Engineer: The target is a PIN domain-containing protein from Pseudomonadota.

Target sequence: MTLKLLIDTSVWLDLTKDPRQLPLLDALSTMTEANEVALILPQIIIDEFARNRDRVMAASRASLSSHFKRVREAIVQFAPEEGREATLKQLNEIDHRIATGGEAVNEAVGLIEKLFSLSPTRSF

Starting binder: GIPLPIGDDKFYSLNSDGKVYVYDLEEYDKESDEEIEFPVDSSDAVAVLKEFLSEFEAYKKENA

The predicted pose of the binder on its target:
Amino acid sequence: MTLKLLIDTSVWLDLTKDPRQLPLLDALSTMTEANEVALILPQIIIDEFARNRDRVMAASRASLSSHFKRVREAIVQFAPEEGREATLKQLNEIDHRIATGGEAVNEAVGLIEKLFSLSPTRSF
Amino acid sequence: GIPLPIGDDKFYSLNSDGKVYVYDLEEYDKESDEEIEFPVDSSDAVAVLKEFLSEFEAYKKENA
């Protein structure tokens, strides 16, 4: 039994925005490779994903990095000396998670594009 | 669990409205008369996808 599934472009994009969804993408990829799921991929969905992915990836990386630098500078200048080091340590950890989140977005896009390339021919 | 309307003659469309629409492969041009809603927030279509795949796994286990 093979589940024939069409997923709307907006859902594909939502999957890239949350790094917690990488295990779901891995599961979907495994199910597709095992022929348990057959993805239905009209060219319009593939094209829409590509158009939106580039814009989202570029904007996300540039904007977050610059804002984070400003927040760090403010803490150095204005935070009370007591607890400042602990605050900066937490900020550095958050900054690492943001960078890891950007890498997770790239990884999610890669998995989705691999799924798009590996999926059987769609005739509708 | 409650049996899903799963069959080899069907395909499914997960839309951004958080519903899974069911179509007959031979009559895919017709509007879907059947939809599946899950006990999750329909505005979170990723959560719907998770639930749908979970129910499909349960279906396979019950029909193995």

Analyst: All structures and binding outcomes here are computed predictions rather than measurements.

Engineer: What happens if the binder changes valine 46 to isoleucine and glutamate 57 to arginine?

Analyst: In the binder's helix, Val46 touches target Asp14, Leu15 and Gln21, while Glu57 sits near target Glu36. Predicted binding is about the same, so neither mutation is kept. Ile46 retains those contacts, and Arg57 trades like-charge proximity for a salt bridge, with no evident net benefit.

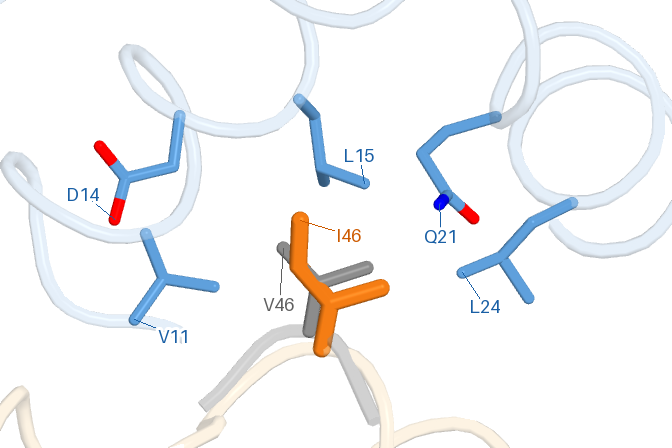
Valine 46 to isoleucine near target Asp14, Leu15 and Gln21, with the old side chain gray, the new orange and the target's residues blue. Each close-up shows one of several predicted models, with close polar atoms joined by dashes; the text follows the consensus of the predictions, so the two can differ.

Engineer: And tyrosine 28 to phenylalanine with leucine 49 to arginine?

Analyst: The binder's loop residue Tyr28 meets target Phe124, and its helical Leu49 meets target Ile7 and Leu24. This is expected to be a far weaker binder, with no reliable placement. Burying a charge among hydrophobic residues is the likely problem, though neither mutation is isolated.

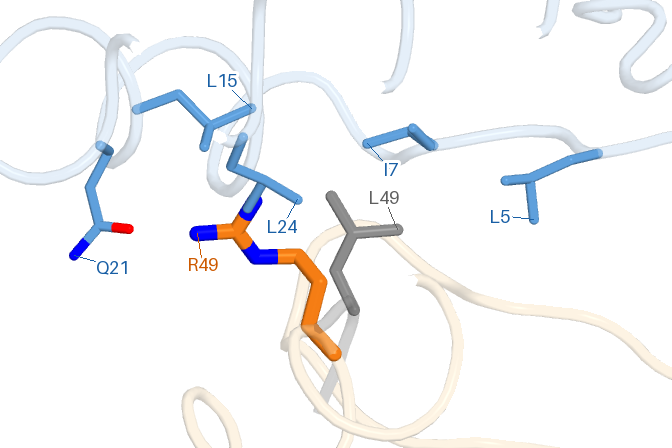
Leucine 49 to arginine, overlaid on the earlier pose near target Ile7 and Leu24.

Engineer: What about glycine 7 to phenylalanine, lysine 10 to glutamine and phenylalanine 56 to glutamine?

Analyst: The binder's loop Gly7 and strand Lys10 only graze the target, while its helical Phe56 rests on target Leu3, Met31 and Glu36. A much weaker binder is predicted. Phe7 and Gln10 make little contact. Gln56 hydrogen-bonds to the target backbone, which probably cannot make up for a large nonpolar ring.

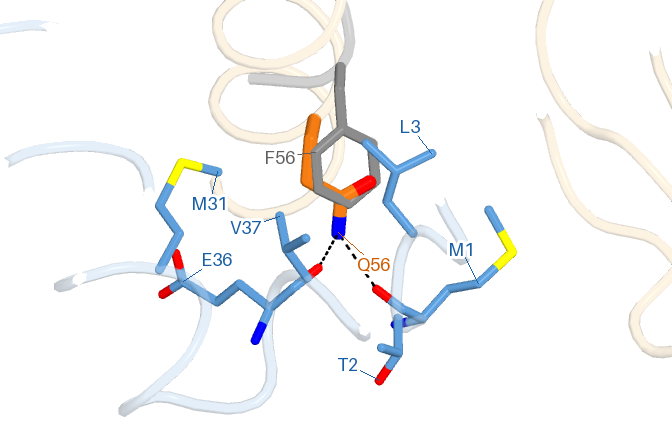
Phenylalanine 56 to glutamine near target Leu3, Met31 and Glu36.

Engineer: Leucine 14 to lysine with valine 46 to proline?

Analyst: Leu14, in the binder's first strand, makes backbone hydrogen bonds to target Leu6 and Asp8 and touches Val11. Binder Val46 lies against target Asp14, Leu15 and Gln21. Expected binding falls sharply, and no dependable pose emerges. Lysine may suit the nonpolar contact poorly, and proline may disturb the helix.

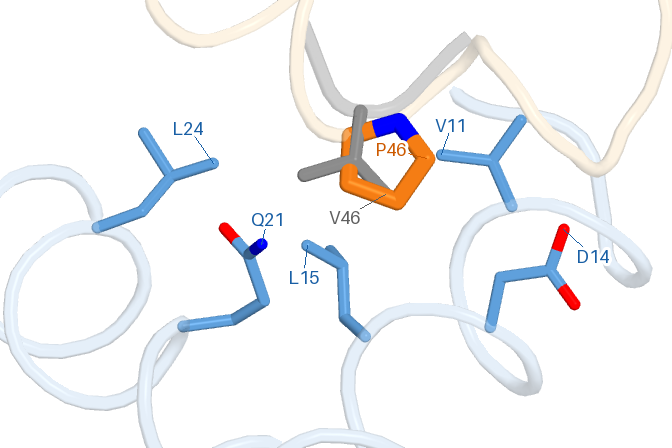
Valine 46 to proline near target Asp14, Leu15 and Gln21.

Engineer: How about tyrosine 12 to leucine and leucine 49 to valine?

Analyst: Binder Tyr12 rests on target Leu3 and pairs with the backbone of target Lys4 and Leu6. Binder Leu49 reaches target Ile7 and Leu24. The variant is expected to be a weaker binder. Strand pairing survives, but Val49 no longer reaches Ile7, so the smaller side chains may fill the interface less well.

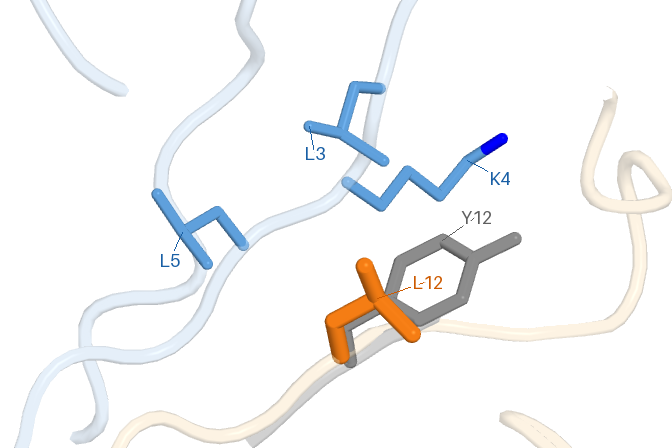
Tyrosine 12 to leucine near target Leu3, Lys4 and Leu5.

Engineer: Phenylalanine 11 to tyrosine with leucine 14 to lysine?

Analyst: On the binder's strand, Phe11 touches target Lys4 and Ile40, and Leu14 touches target Val11. The prediction is a far weaker binder whose position is uncertain. Lys14 is again a suspect, although the added hydroxyl could contribute.

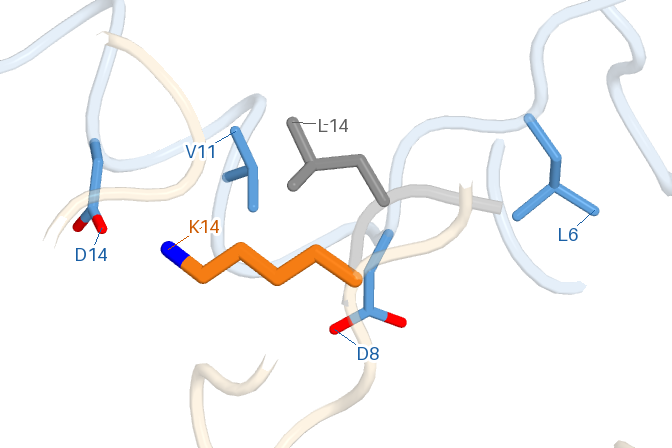
Leucine 14 to lysine, overlaid on the earlier pose near target Leu6, Asp8 and Val11.

Engineer: What of lysine 50 to threonine and tyrosine 59 to tryptophan?

Analyst: In the binder's helix, Lys50 hydrogen-bonds to target Gln21 and touches Leu24, while Tyr59 brushes target Met1. Modelled binding hardly changes. Thr50 largely loses its contacts and Trp59 settles against Met1, so the effects may be small or may cancel.

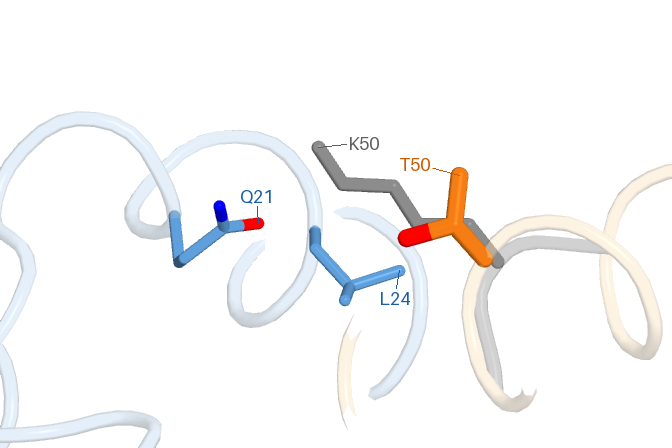
Lysine 50 to threonine near target Gln21 and Leu24.

Engineer: And phenylalanine 11 to tyrosine with leucine 14 to glutamate?

Analyst: Binder Phe11 meets target Lys4 and Ile40, and binder Leu14 meets target Val11. A far weaker binder is expected, without a settled pose. Position 14 may dislike either charge, but Tyr11 accompanies both and could share the blame.

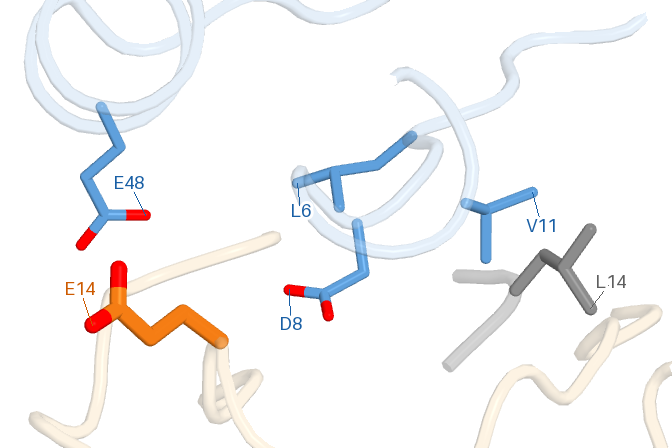
Leucine 14 to glutamate, overlaid on the earlier pose near target Leu6, Asp8 and Val11.

Engineer: Tyrosine 21 to phenylalanine, lysine 50 to glutamine and lysine 60 to leucine?

Analyst: Tyr21, in the binder's second strand, has no consistent target contact. In its helix, Lys50 meets target Gln21 and Leu24, and Lys60 forms a salt bridge with target Glu36. Predicted binding stays level. Gln50 still touches Leu24 and Leu60 touches Glu36, suggesting the lost polar bonds are dispensable.

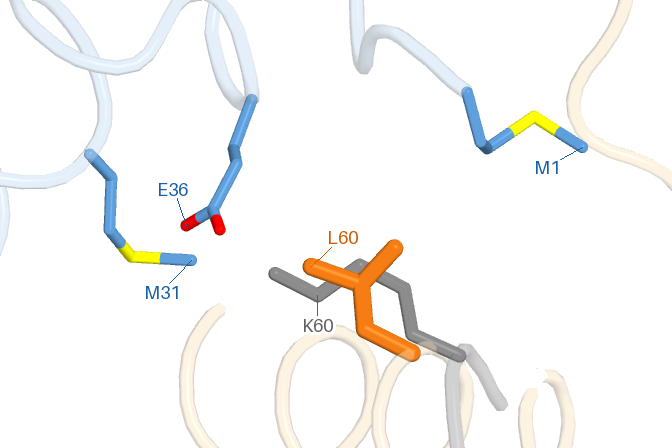
Lysine 60 to leucine near target Met1, Met31 and Glu36.

Engineer: What about leucine 14 to phenylalanine and lysine 50 to proline?

Analyst: Binder Leu14 contacts target Val11, and binder Lys50 contacts target Gln21 and Leu24. This one is expected to bind more weakly. Phe14 keeps the backbone bonds but lies against target Leu5 and Ile7, and binder Leu49 loses Ile7. Crowding by the ring or helix strain from proline could explain it.

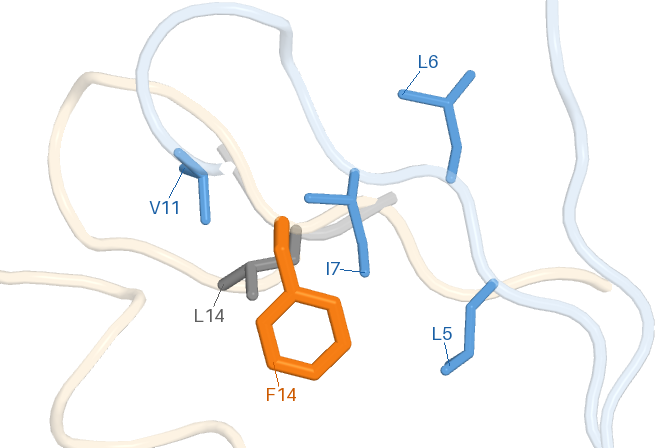
Leucine 14 to phenylalanine near target Leu5, Ile7 and Val11.

Engineer: Aspartate 8 to glutamate, lysine 50 to histidine and lysine 60 to glutamine?

Analyst: The binder's loop Asp8 bonds through its backbone to target Lys4. The two lysines bond to target Gln21 and Glu36, respectively. Expected binding is similar, so the start remains the best design so far. Glu8 and His50 preserve the hydrogen bonds, and Gln60 only grazes Glu36, again suggesting that salt bridge matters little.

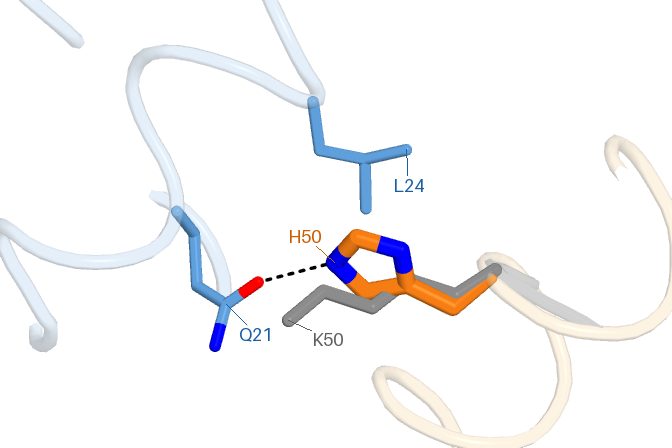
Lysine 50 to histidine near target Gln21 and Leu24.

Engineer: Phenylalanine 11 to asparagine with serine 13 to proline?

Analyst: Along the binder's strand, Phe11 contacts target Lys4 and Ile40, and Ser13 contacts target Leu6. Predicted binding is much weaker, with no trustworthy pose. Asparagine gives up nonpolar surface and proline may distort the strand, so either could be responsible.

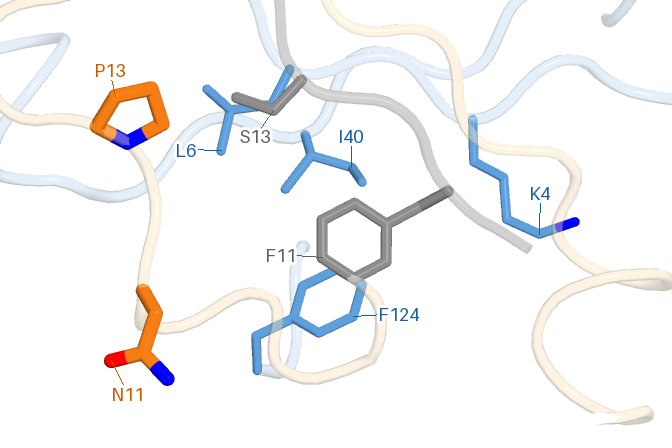
Phenylalanine 11 to asparagine and serine 13 to proline, overlaid on the earlier pose near target Lys4, Leu6 and Ile40.

Engineer: And tyrosine 12 to histidine with serine 13 to phenylalanine?

Analyst: Binder Tyr12 touches target Leu3, and binder Ser13 touches target Leu6. This is expected to be a stronger binder and becomes the best design so far. His12 retains Leu3 and the backbone pairing, while Phe13 covers target Leu6 and Asp8. The added nonpolar surface plausibly helps, but the two contributions cannot be separated.

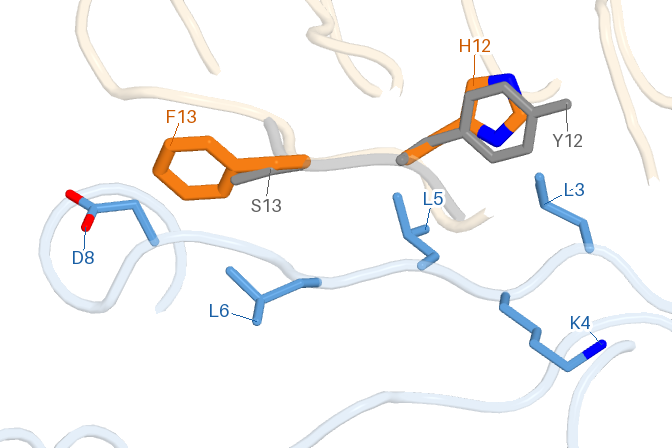
Tyrosine 12 to histidine and serine 13 to phenylalanine near target Leu3, Leu6 and Asp8.

Engineer: From there, histidine 12 to leucine, leucine 53 to methionine and tyrosine 59 to tryptophan?

Analyst: Binder His12 meets target Leu3, while its helical Leu53 and Tyr59 meet target Met31 and Met1. A weaker binder is predicted, so these are dropped. Leu12 and Trp59 keep their contacts and Met53 adds target Leu24, Ala27 and Leu28, so contacts do not explain the loss. Both Leu12 variants fare worse, hinting that a ring suits that position.

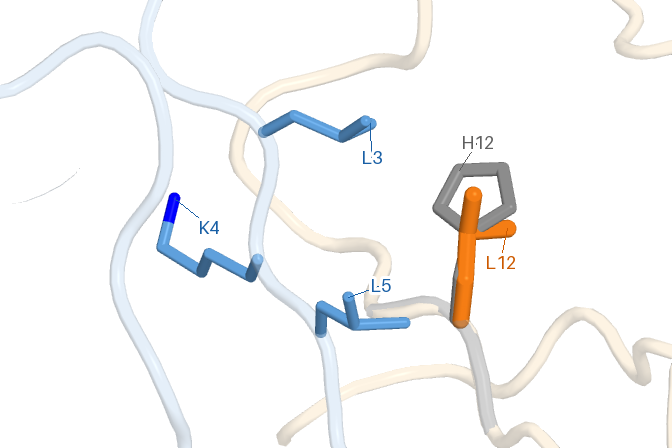
Histidine 12 to leucine near target Leu3, Lys4 and Leu5.

Engineer: Glycine 7 to serine, lysine 50 to glutamine and tyrosine 59 to tryptophan?

Analyst: Binder Gly7 skims target Lys4, while binder Lys50 and Tyr59 touch target Leu24 and Met1. A stronger binder is expected, and all three carry forward. Gln50 keeps Leu24, and Ser7 and Trp59 make only glancing contact. Elsewhere, binder Asp44 gains a salt bridge with target Arg20 but also approaches target Asp18. The mutated residues' own contacts do not explain the gain.

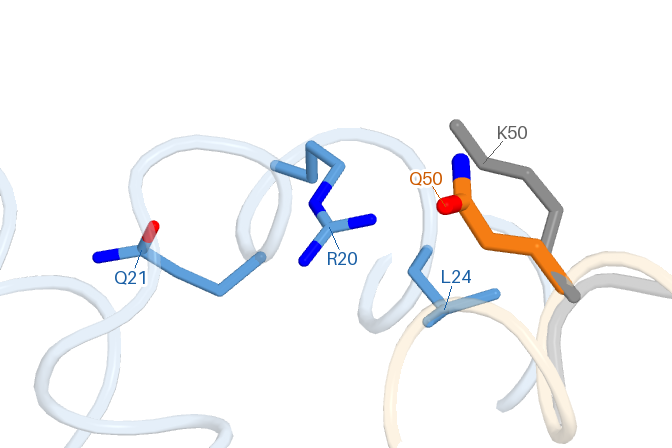
Lysine 50 to glutamine near target Arg20, Gln21 and Leu24.

Engineer: What about aspartate 8 to glutamine, tyrosine 28 to isoleucine and leucine 53 to lysine?

Analyst: These binder residues contact target Lys4, Phe124 and Leu28, respectively. The variant is expected to be a far weaker binder than the best design so far and cannot be placed reliably. A charge beside Leu28 is a plausible cause, as is losing the ring against Phe124.

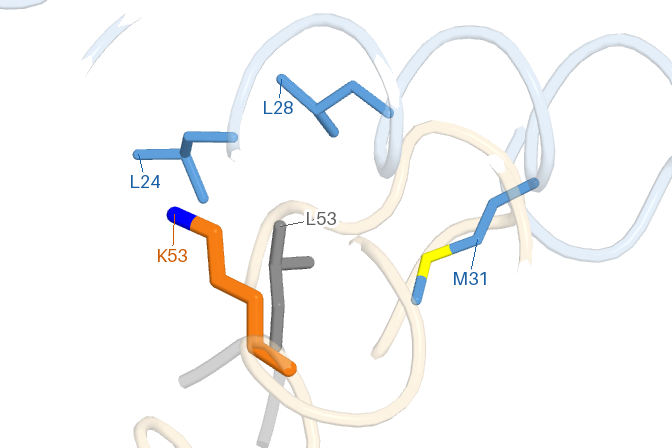
Leucine 53 to lysine, overlaid on the earlier pose near target Leu24, Leu28 and Met31.

Engineer: Which design is best overall?

Analyst: The one combining glycine 7 to serine, tyrosine 12 to histidine, serine 13 to phenylalanine, lysine 50 to glutamine and tyrosine 59 to tryptophan. It is expected to be a far stronger binder than the start, with a confidently predicted interface.

Final sequence: GIPLPISDDKFHFLNSDGKVYVYDLEEYDKESDEEIEFPVDSSDAVAVLQEFLSEFEAWKKENA

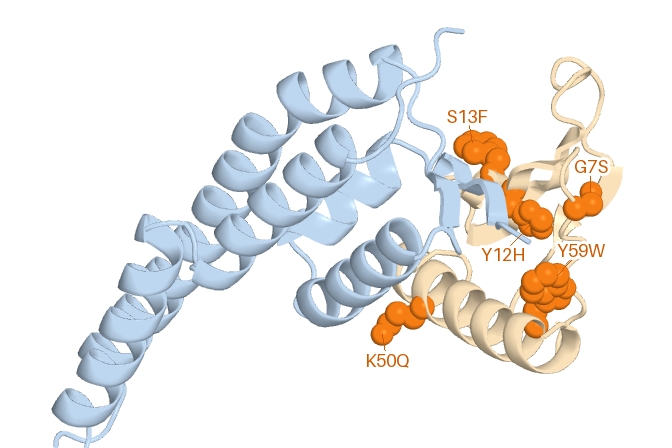
The final complex, with the target pale blue, the binder pale orange and the changed side chains as orange spheres.

Engineer: What does this target want from a binder?

Analyst: The predictions favor a strand whose positions 12 and 14 pair with the backbone of target Lys4, Leu6 and Asp8. That strand does best with phenylalanine at 11 and 13, a ring such as histidine at 12, and leucine at 14. They also favor a nonpolar helix face, with binder Val46, Leu49, Phe52, Leu53 and Phe56 covering target Leu3, Leu5, Leu15, Leu28 and Met31. Binder positions 50, 57 and 60 appear more tolerant.

Since the mutations come in groups, the cautions are inferences. The predictions favor avoiding charges at binder positions 14, 49 and 53, polar replacements for Phe11 or Phe56, leucine at 12, and proline in the contacting strand or helix.